# Nanobody mutations against a putative endonuclease

The target is a putative endonuclease from Pseudomonadota.

Target sequence: MTWLVYLLECADGSYYAGITNRLEHRLEAHNSGEGARYTRSRRPVTVIATQTHSDRSEASKAEARLKRLPRSQKRAFFET

Starting nanobody, numbered sequentially along the chain: DVQLVESGGGLVQPGGSLRLSCAASGFTISTAHMGWFRQAPGKEREFIGAILRGVGSTYYAVSEKGRFTISRDNSKNTLYLQMNSLRPEDTAVYYCAARTSKNFIVSENAMDYWGQGTLVTVSS

Structure prediction before any mutation:
């Protein structure tokens, strides 16, 4: 089952990272205020990057690596 | 050799609809992230939306506000952009692009392959 690590840009310019196997639903949840506390107050959010993984475990490992990066390096995570 | 060839552009009146096609060869489109971009005269190329490799999740630039729909037909190895409620400001050259990495990022510099573009003119 395909899982995605995703990066959102929030209305205030900040980034939010997550994982999902249903991107459209997850994005709708964020923008409807049912996604996460961080994004609820920073709507609208847009997807600026994704990374495809074969399962949830690999996506979670990648998400953890992404979250540890400083903001200035998060976009570069997806540019290779 | 990878090749992307856009078609379906032309002259359309405001309020009209148009479907663009992007025929791919040299790879199977479901194995790549596919995107649509456009460039209006004198403007930078802008992202419209993407359909992701595999199951084909889609997402769009906020500015499109539901007027455009991306789809693909894997049996024809072809990407589509359905454009509705067209306005003069939609006048641009429309490009399809592909990225074969597991990564997708909204950046023209990250795309591996580009089509030559198809002109859409929206005018009365």
């Amino acid at each position: 089952m395909t899982w995605l690590v995703y990066l959102l840009e929030c209305a205030d310019g900040s980034y939010y990272a997550g994982i999902t196997n249903r991107l459209e639903h997850r994005l709708e949840a964020h923008n409807s205020g049912e996604g996460a506390r961080y994004t609820r107050s920073r709507r609208p959010v847009t997807v600026i990057a994704t990374q495809t993984h074969s399962d949830r475990s690999e996506a979670s490992k990648a998400e953890a690596r992404l979250k540890r990066l400083p903001r200035s390096q998060k976009r570069a995570f997806f540019e290779t | 050799d990878v090749q992307l060839v856009e078609s379906g552009g032309g002259l359309v009146q405001p309020g009209g609809s148009l479907r663009l096609s992007c025929a791919a060869s040299g790879f199977t489109i479901s194995t790549a992230h596919m995107g649509w971009f456009r460039q209006a005269p004198g403007k930078e190329r802008e992202f419209i939306g993407a359909i992701l490799r595999g199951v084909g999740s889609t997402y769009y630039a906020v500015s499109e506000k539901g007027r455009f729909t991306i789809s693909r037909d894997n049996s024809k190895n072809t990407l589509y952009l359905q454009m509705n409620s067209l306005r003069p400001e939609d006048t641009a050259v429309y490009y399809c692009a592909a990225r074969t990495s597991k990564n997708f990022i909204v950046s023209e510099n990250a795309m591996d392959y580009w089509g030559q573009g198809t002109l859409v003119t929206v005018s009365s």

All structures and binding outcomes here come from computation, and none has been measured in an experiment.

## F104→L

What happens when leucine replaces F104 in the binder's CDR3 loop?

F104→L is predicted to diminish binding, so the starting design remains the parent sequence. F104 makes a backbone-to-backbone hydrogen bond with target T50, whereas the candidate cannot be placed reliably on the target. Leucine has the same backbone groups, which suggests that the aromatic ring contributes something too.

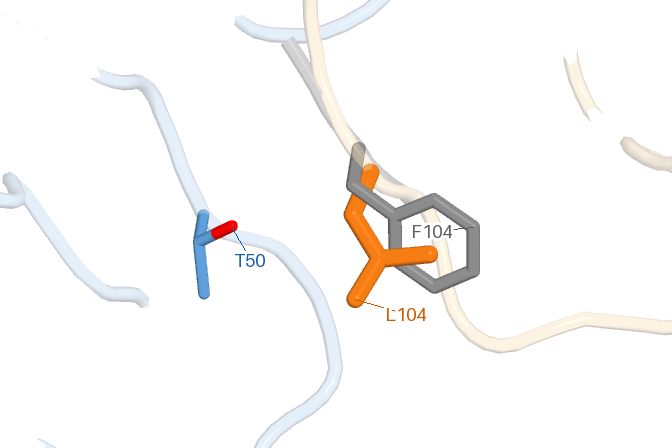
F104→L near target T50, with the old side chain gray, the new one orange and target residues blue. Only one of the repeated predictions is pictured each time, with dashes for its possible hydrogen bonds; a bond that most other predictions lack is treated as absent in the text.

## S57→E and F104→L

How does F104→L fare alongside S57→E in CDR2?

The pair is predicted to diminish binding and is dropped. Binder S57 rests against target L23, a nonpolar neighbor that may suit a charged glutamate poorly. However, the candidate's position is uncertain and F104→L is unfavorable alone, so glutamate's own effect is unknown.

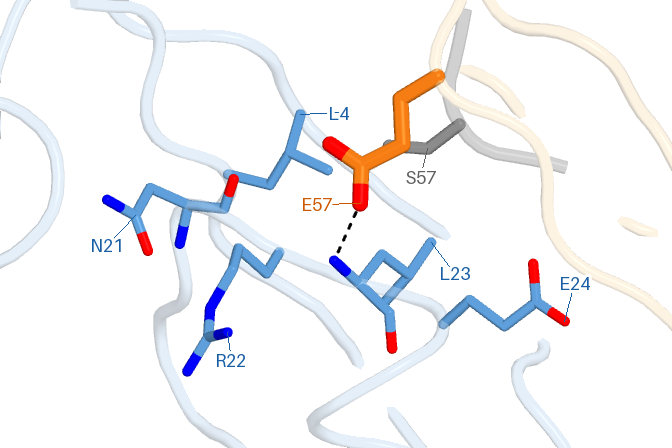
S57→E with target L4, N21, R22, L23 and E24.

## S101→L

What if the small, polar S101 in CDR3 becomes leucine?

Predicted binding diminishes, and serine stays. In the parent sequence it hydrogen-bonds to the backbone of T80, the last target residue shown. The candidate has no dependable placement, but a nonpolar side chain is plausibly a poor match for this polar spot.

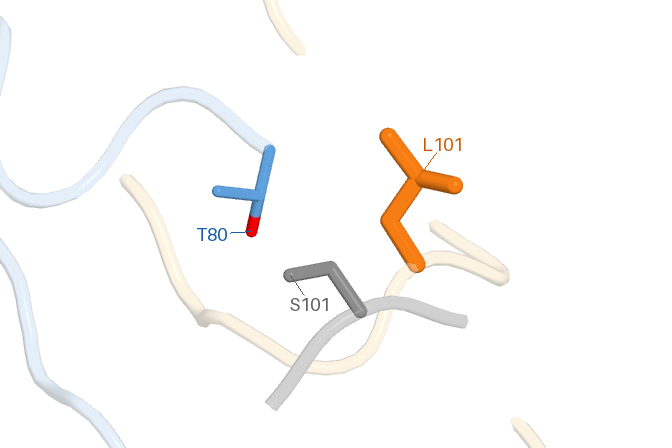
S101→L beside target T80.

## V106→I

Does one extra carbon at CDR3 position 106 matter?

V106→I is predicted to diminish binding and is not kept. Valine pairs its backbone with that of target I48 and also nestles against that residue. Isoleucine may crowd this arrangement, although the modelled complex is too uncertain to show a clash.

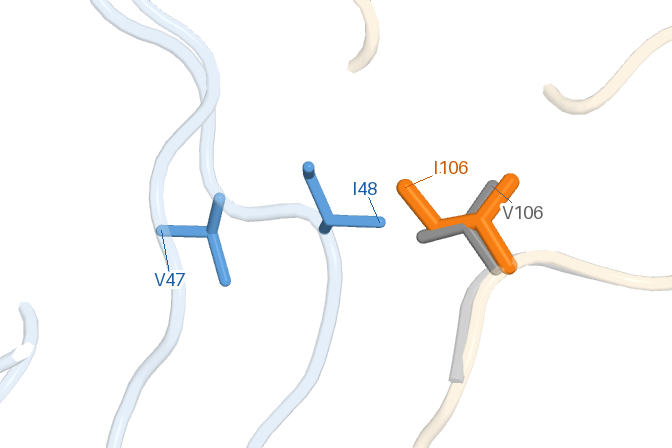
V106→I beside target V47 and I48.

## T100→R and I105→L

What comes of combining T100→R and I105→L in CDR3?

Together they are predicted to boost binding greatly, and this candidate becomes the parent sequence. Binder I105 lies against target A49, R75, F78 and E79, and leucine retains the contacts with R75 and E79. Neither threonine nor arginine at position 100 touches the target consistently, and binder R99 loses its hydrogen bond to the backbone of target F78.

These contacts do not explain the gain. Leucine's branching may fit better, or arginine may influence the loop's shape, but neither mutation can be credited alone.

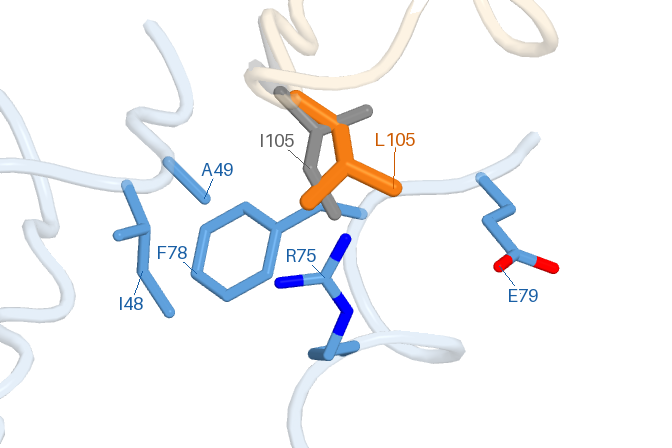
I105→L among target I48, A49, R75, F78 and E79.

## N103→F and F104→Y

How does CDR3 respond to phenylalanine at 103 and tyrosine at 104?

Binding is predicted to diminish sharply, leaving the parent sequence unchanged. Binder N103 hydrogen-bonds to target Q51 and the backbone of T80 while touching F78, and binder F104 pairs with the backbone of target T50. Phenylalanine cannot reproduce asparagine's side-chain hydrogen bonds, which may contribute, but the candidate yields no trustworthy complex to inspect.

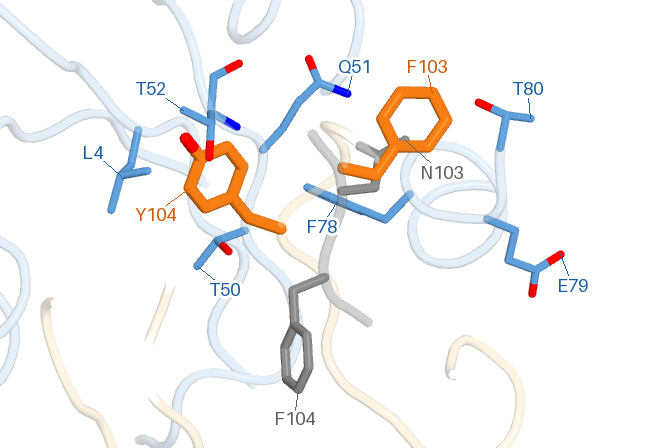
N103→F and F104→Y laid onto the earlier design's pose, near target T50, Q51, F78 and T80.

## R99→L and F104→Y

What if F104→Y comes with R99→L, also in CDR3?

This candidate is predicted to diminish binding greatly and is set aside. Binder R99 donates a hydrogen bond to the backbone of target T80, which a leucine side chain cannot do. With the new placement unresolved and position 104 also altered, the cost of removing arginine cannot be separated out.

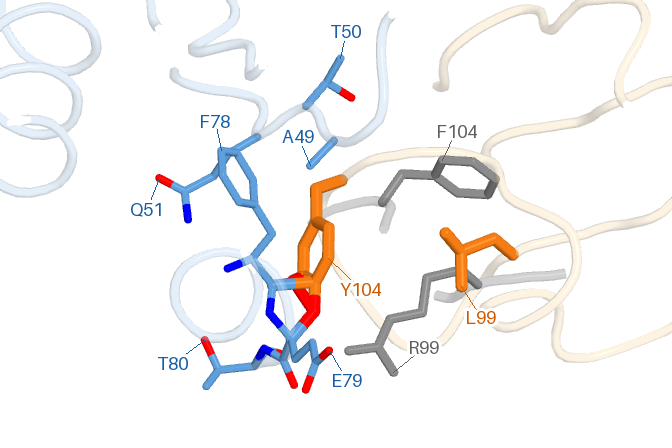
R99→L and F104→Y with target A49, T50, Q51, F78, E79 and T80.

## N103→H

What does histidine do in place of the binder's N103?

It is predicted to diminish binding steeply, so asparagine stays. The compact amide reaches target Q51 and T80 while lying against F78. Histidine can also form hydrogen bonds, but its ring is larger and presents them at different angles. Size and geometry therefore seem important, though no reliable structure of the candidate confirms this.

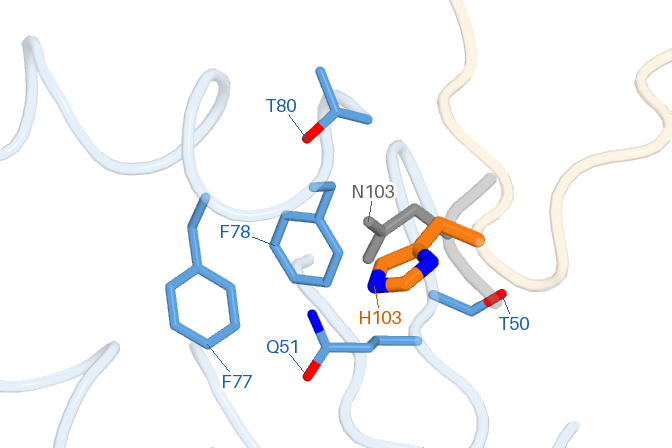
N103→H among target T50, Q51, F77, F78 and T80.

## S101→L and V106→L

What is the effect of leucines at both CDR3 positions 101 and 106?

Predicted binding diminishes greatly, and neither is kept. Binder L101 loses serine's hydrogen bond to target T80 and only grazes E79. Binder L106 preserves valine's interactions with target I48 and adds a backbone hydrogen bond to R75.

Binder R99 and N103 gain contacts, but S57, V62 and K102 part from target L23, T46 and Q51, respectively. The nanobody may be seated differently. Since S101→L is unfavorable in the starting design, V106→L need not be the cause.

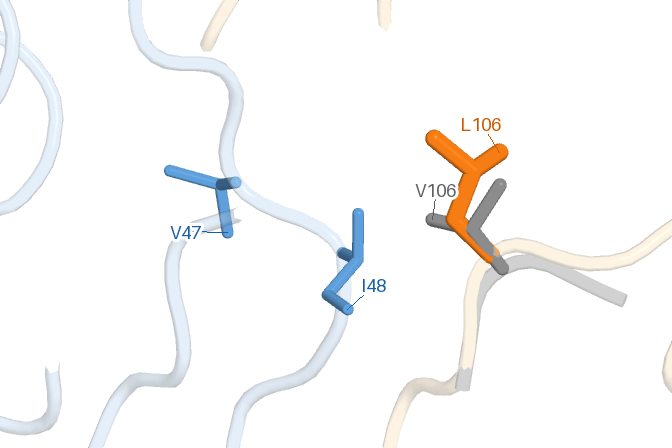
V106→L beside target V47 and I48.

## F104→Y

What does F104→Y do by itself?

The added hydroxyl is predicted to diminish binding greatly, and phenylalanine is retained. The backbone bond to target T50 survives, and binder R99 regains its bond to target F78. However, binder S57 and L105 lose their contacts with target L23 and R75, respectively. A polar tip on the ring may unsettle the wider fit, and it could account for the losses in both earlier pairs containing F104→Y.

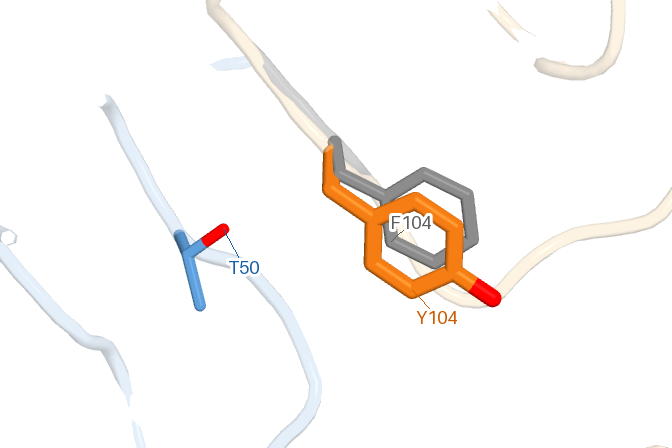
F104→Y beside target T50.

## Y59→V

What happens when the large Y59 in CDR2 shrinks to valine?

Y59→V is predicted to boost binding and enters the parent sequence. Tyrosine touches target L23, V47 and T50, while valine touches only V47. Meanwhile, binder R99 gains a hydrogen bond to the backbone of target F78, and binder N103 and F104 settle against target Q51 and A49, respectively. A smaller side chain in CDR2 may allow CDR3 to sit more snugly.

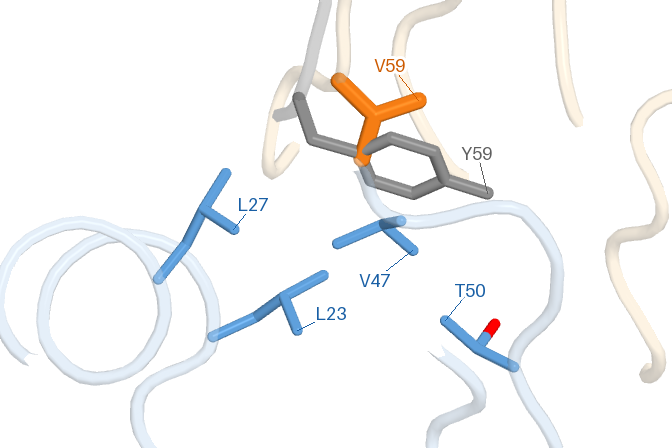
Y59→V with target L23, L27, V47 and T50.

## V106→P

How does proline fare at binder position 106?

Binding is predicted to diminish sharply, so valine stays. V106 lies against target I48 and uses its backbone to hydrogen-bond with target I48 and R75, but proline makes no lasting contact. Hydrogen bonds from binder R99, S101 and N103 to the end of the target chain also disappear, although binder L105 gains contact with target A49. Proline lacks a backbone NH and restricts the chain's shape, so it probably disrupts pairing with the target strand.

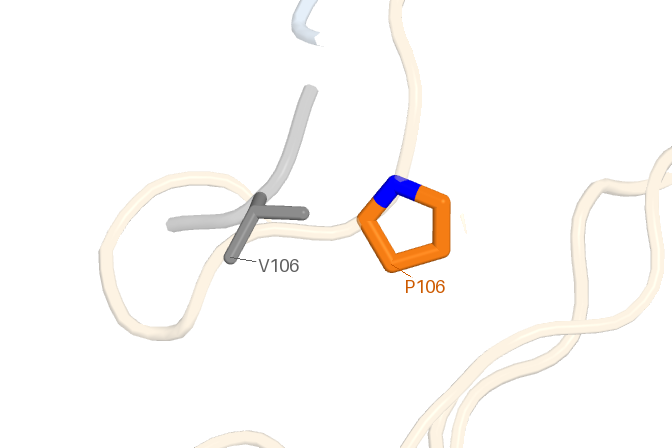
V106→P with the old binder laid onto the new pose and no target residue close enough to draw.

## F104→Y and L105→D

What follows from tyrosine at 104 and aspartate at 105 in CDR3?

The combination is predicted to diminish binding greatly and is discarded. In the parent sequence, F104 lies along target I48, A49 and T50, and L105 meets target R75, F78 and E79. Aspartate could attract R75, but it sacrifices nonpolar surface and may repel E79. This remains conjecture, because the complex is poorly defined and F104→Y is costly alone.

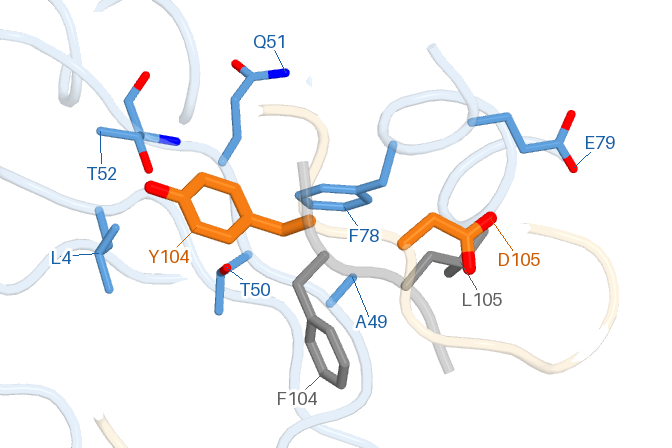
F104→Y and L105→D laid onto the earlier design's pose, near target A49, T50, F78 and E79.

## V59→L and N103→L

What if binder V59 and N103 both become leucine?

Computed binding diminishes greatly, and the parent sequence stands. Leucine adds bulk where V59 meets target V47, and at 103 it removes the amide that hydrogen-bonds to target Q51 and T80. Either could matter, and the candidate cannot be positioned well enough to say more.

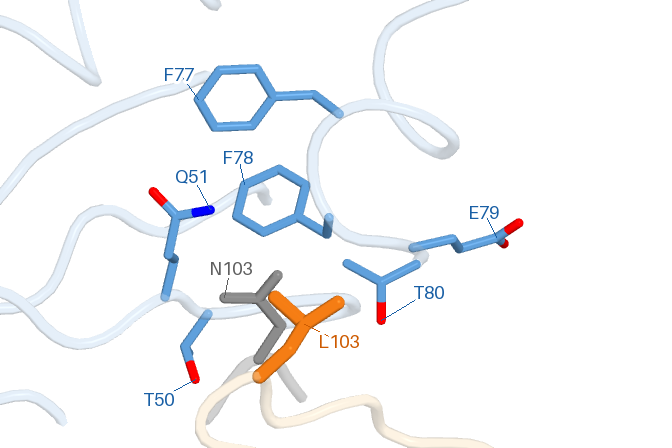
N103→L among target T50, Q51, F78 and T80.

## G56→P and V59→K

How does CDR2 respond to proline at 56 and lysine at 59?

These mutations are predicted to diminish binding heavily, and both are dropped. Proline loses glycine's faint contact with target E24, while lysine gives up target V47 and merely brushes E24. Binder S57 leaves target L23, binder T58 loses its backbone bond to E24, and binder F104 leaves target A49.

New contacts join binder G54 and V55 to target T2, and binder Y60 to target V47. The loop appears to shift, perhaps through proline's rigidity or lysine's charge at a nonpolar site.

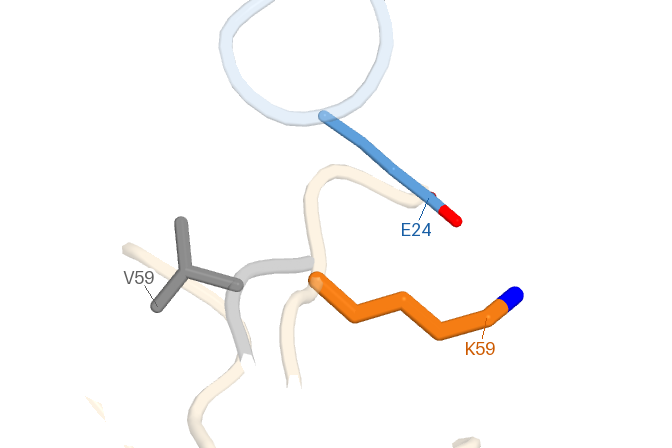
V59→K near target E24, with the old binder laid onto the new pose.

## S101→Y and L105→Y

What do tyrosines at CDR3 positions 101 and 105 bring?

They are predicted to diminish binding greatly and are not carried forward. Binder Y105 gains a hydrogen bond to target R75 and still meets E79, but loses F78. Binder Y101 only skims target T80, and the hydrogen bonds to T80 from positions 101 and 103 vanish, while binder K102 gains contact with target T52. The rings may fit awkwardly here, though their separate effects are unknown.

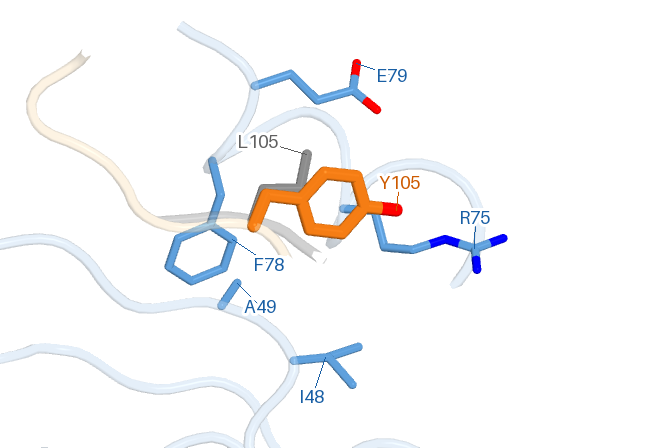
L105→Y among target I48, A49, R75, F78 and E79.

## S101→R and N109→S

What happens with arginine at 101 and serine at 109 in CDR3?

The pair is predicted to boost binding, and both mutations join the parent sequence. Arginine trades serine's hydrogen bond to target T80 for a glancing contact, and binder position 109 has no stable target contact before or after. The contacts thus leave the gain unexplained. Arginine may be drawn toward target E79 or the chain's terminal carboxylate, but N109→S could also be responsible.

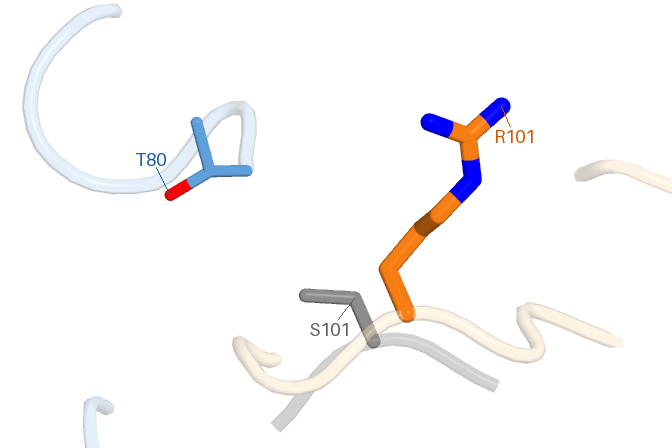
S101→R beside target T80.

## V59→Y and L105→Y

What if binder position 59 returns to tyrosine while L105 also becomes tyrosine?

Predicted binding diminishes sharply, so neither mutation is kept. In the parent sequence, V59 meets target V47 and L105 meets target R75, F78 and E79, while the candidate finds no convincing placement. Excess bulk is a plausible reason, consistent with the earlier advantage of valine over tyrosine at 59.

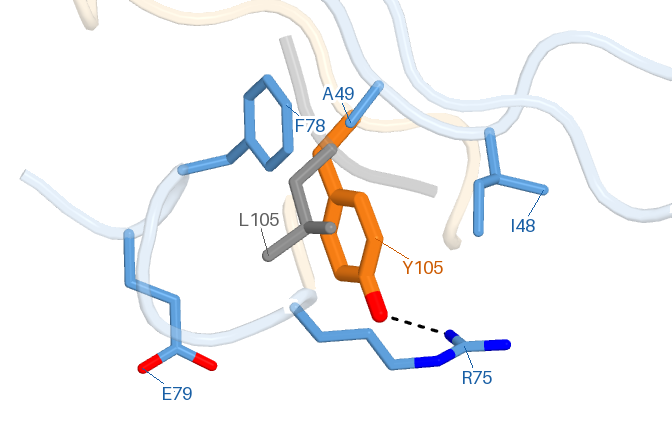
L105→Y with target I48, A49, R75, F78 and E79.

## F104→T

How does a small, polar threonine compare with the binder's F104?

F104→T is predicted to diminish binding greatly, and phenylalanine stays. Threonine keeps the backbone pairing with target T50 and adds another hydrogen bond to it, but no longer covers target I48 and A49. Binder L105 also leaves target F78, and binder V106 loses its bond to target R75. The extra hydrogen bond apparently cannot replace the ring's broad nonpolar surface.

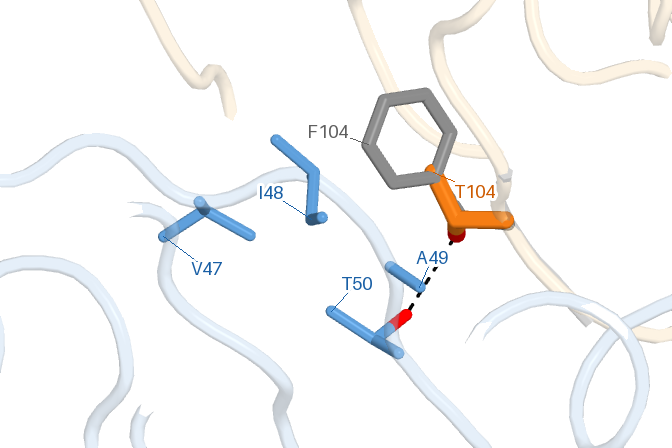
F104→T beside target V47, I48, A49 and T50.

## The design with Y59→V, T100→R, S101→R, I105→L and N109→S

The best design overall carries these five mutations. Together they are predicted to boost binding greatly over the starting nanobody, and the interface is modelled with confidence.

Final sequence: DVQLVESGGGLVQPGGSLRLSCAASGFTISTAHMGWFRQAPGKEREFIGAILRGVGSTVYAVSEKGRFTISRDNSKNTLYLQMNSLRPEDTAVYYCAARRRKNFLVSESAMDYWGQGTLVTVSS

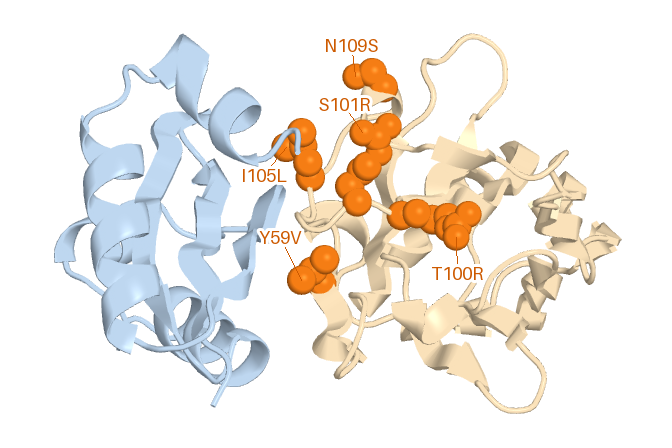
The whole final complex, with the target pale blue, the binder pale orange and side chains that differ from the start as orange spheres.

## What does this target want from a binder?

The predictions favor a CDR3 that pairs its backbone with the target strand at I48 and T50, through binder V106 and F104. Side chains matter even when that pairing survives. Phenylalanine outperforms leucine, tyrosine and threonine at 104, and valine outperforms isoleucine and proline at 106.

Near the end of the target chain, they favor a compact amide at binder 103, hydrogen-bonding to target T80, and leucine at 105, against target R75, F78 and E79. Binder R99 supplies hydrogen bonds to the target backbone at F78 and E79. The support for L105, like that for binder R100, R101 and S109, comes only from paired mutations, and R99 is never changed alone.

In CDR2, the predictions favor a small, nonpolar valine at 59 against target V47. Around it, binder T58 hydrogen-bonds to target E24, binder L52 meets target T50, and framework V62 rests on target P44 and T46.

They argue against proline in the paired stretch, polar groups at 104 and larger replacements for N103. Less certainly, they disfavor bulk or charge at 59 and 105. A new hydrogen bond is no guarantee of stronger predicted binding, so each mutation is best judged by what happens across the whole interface.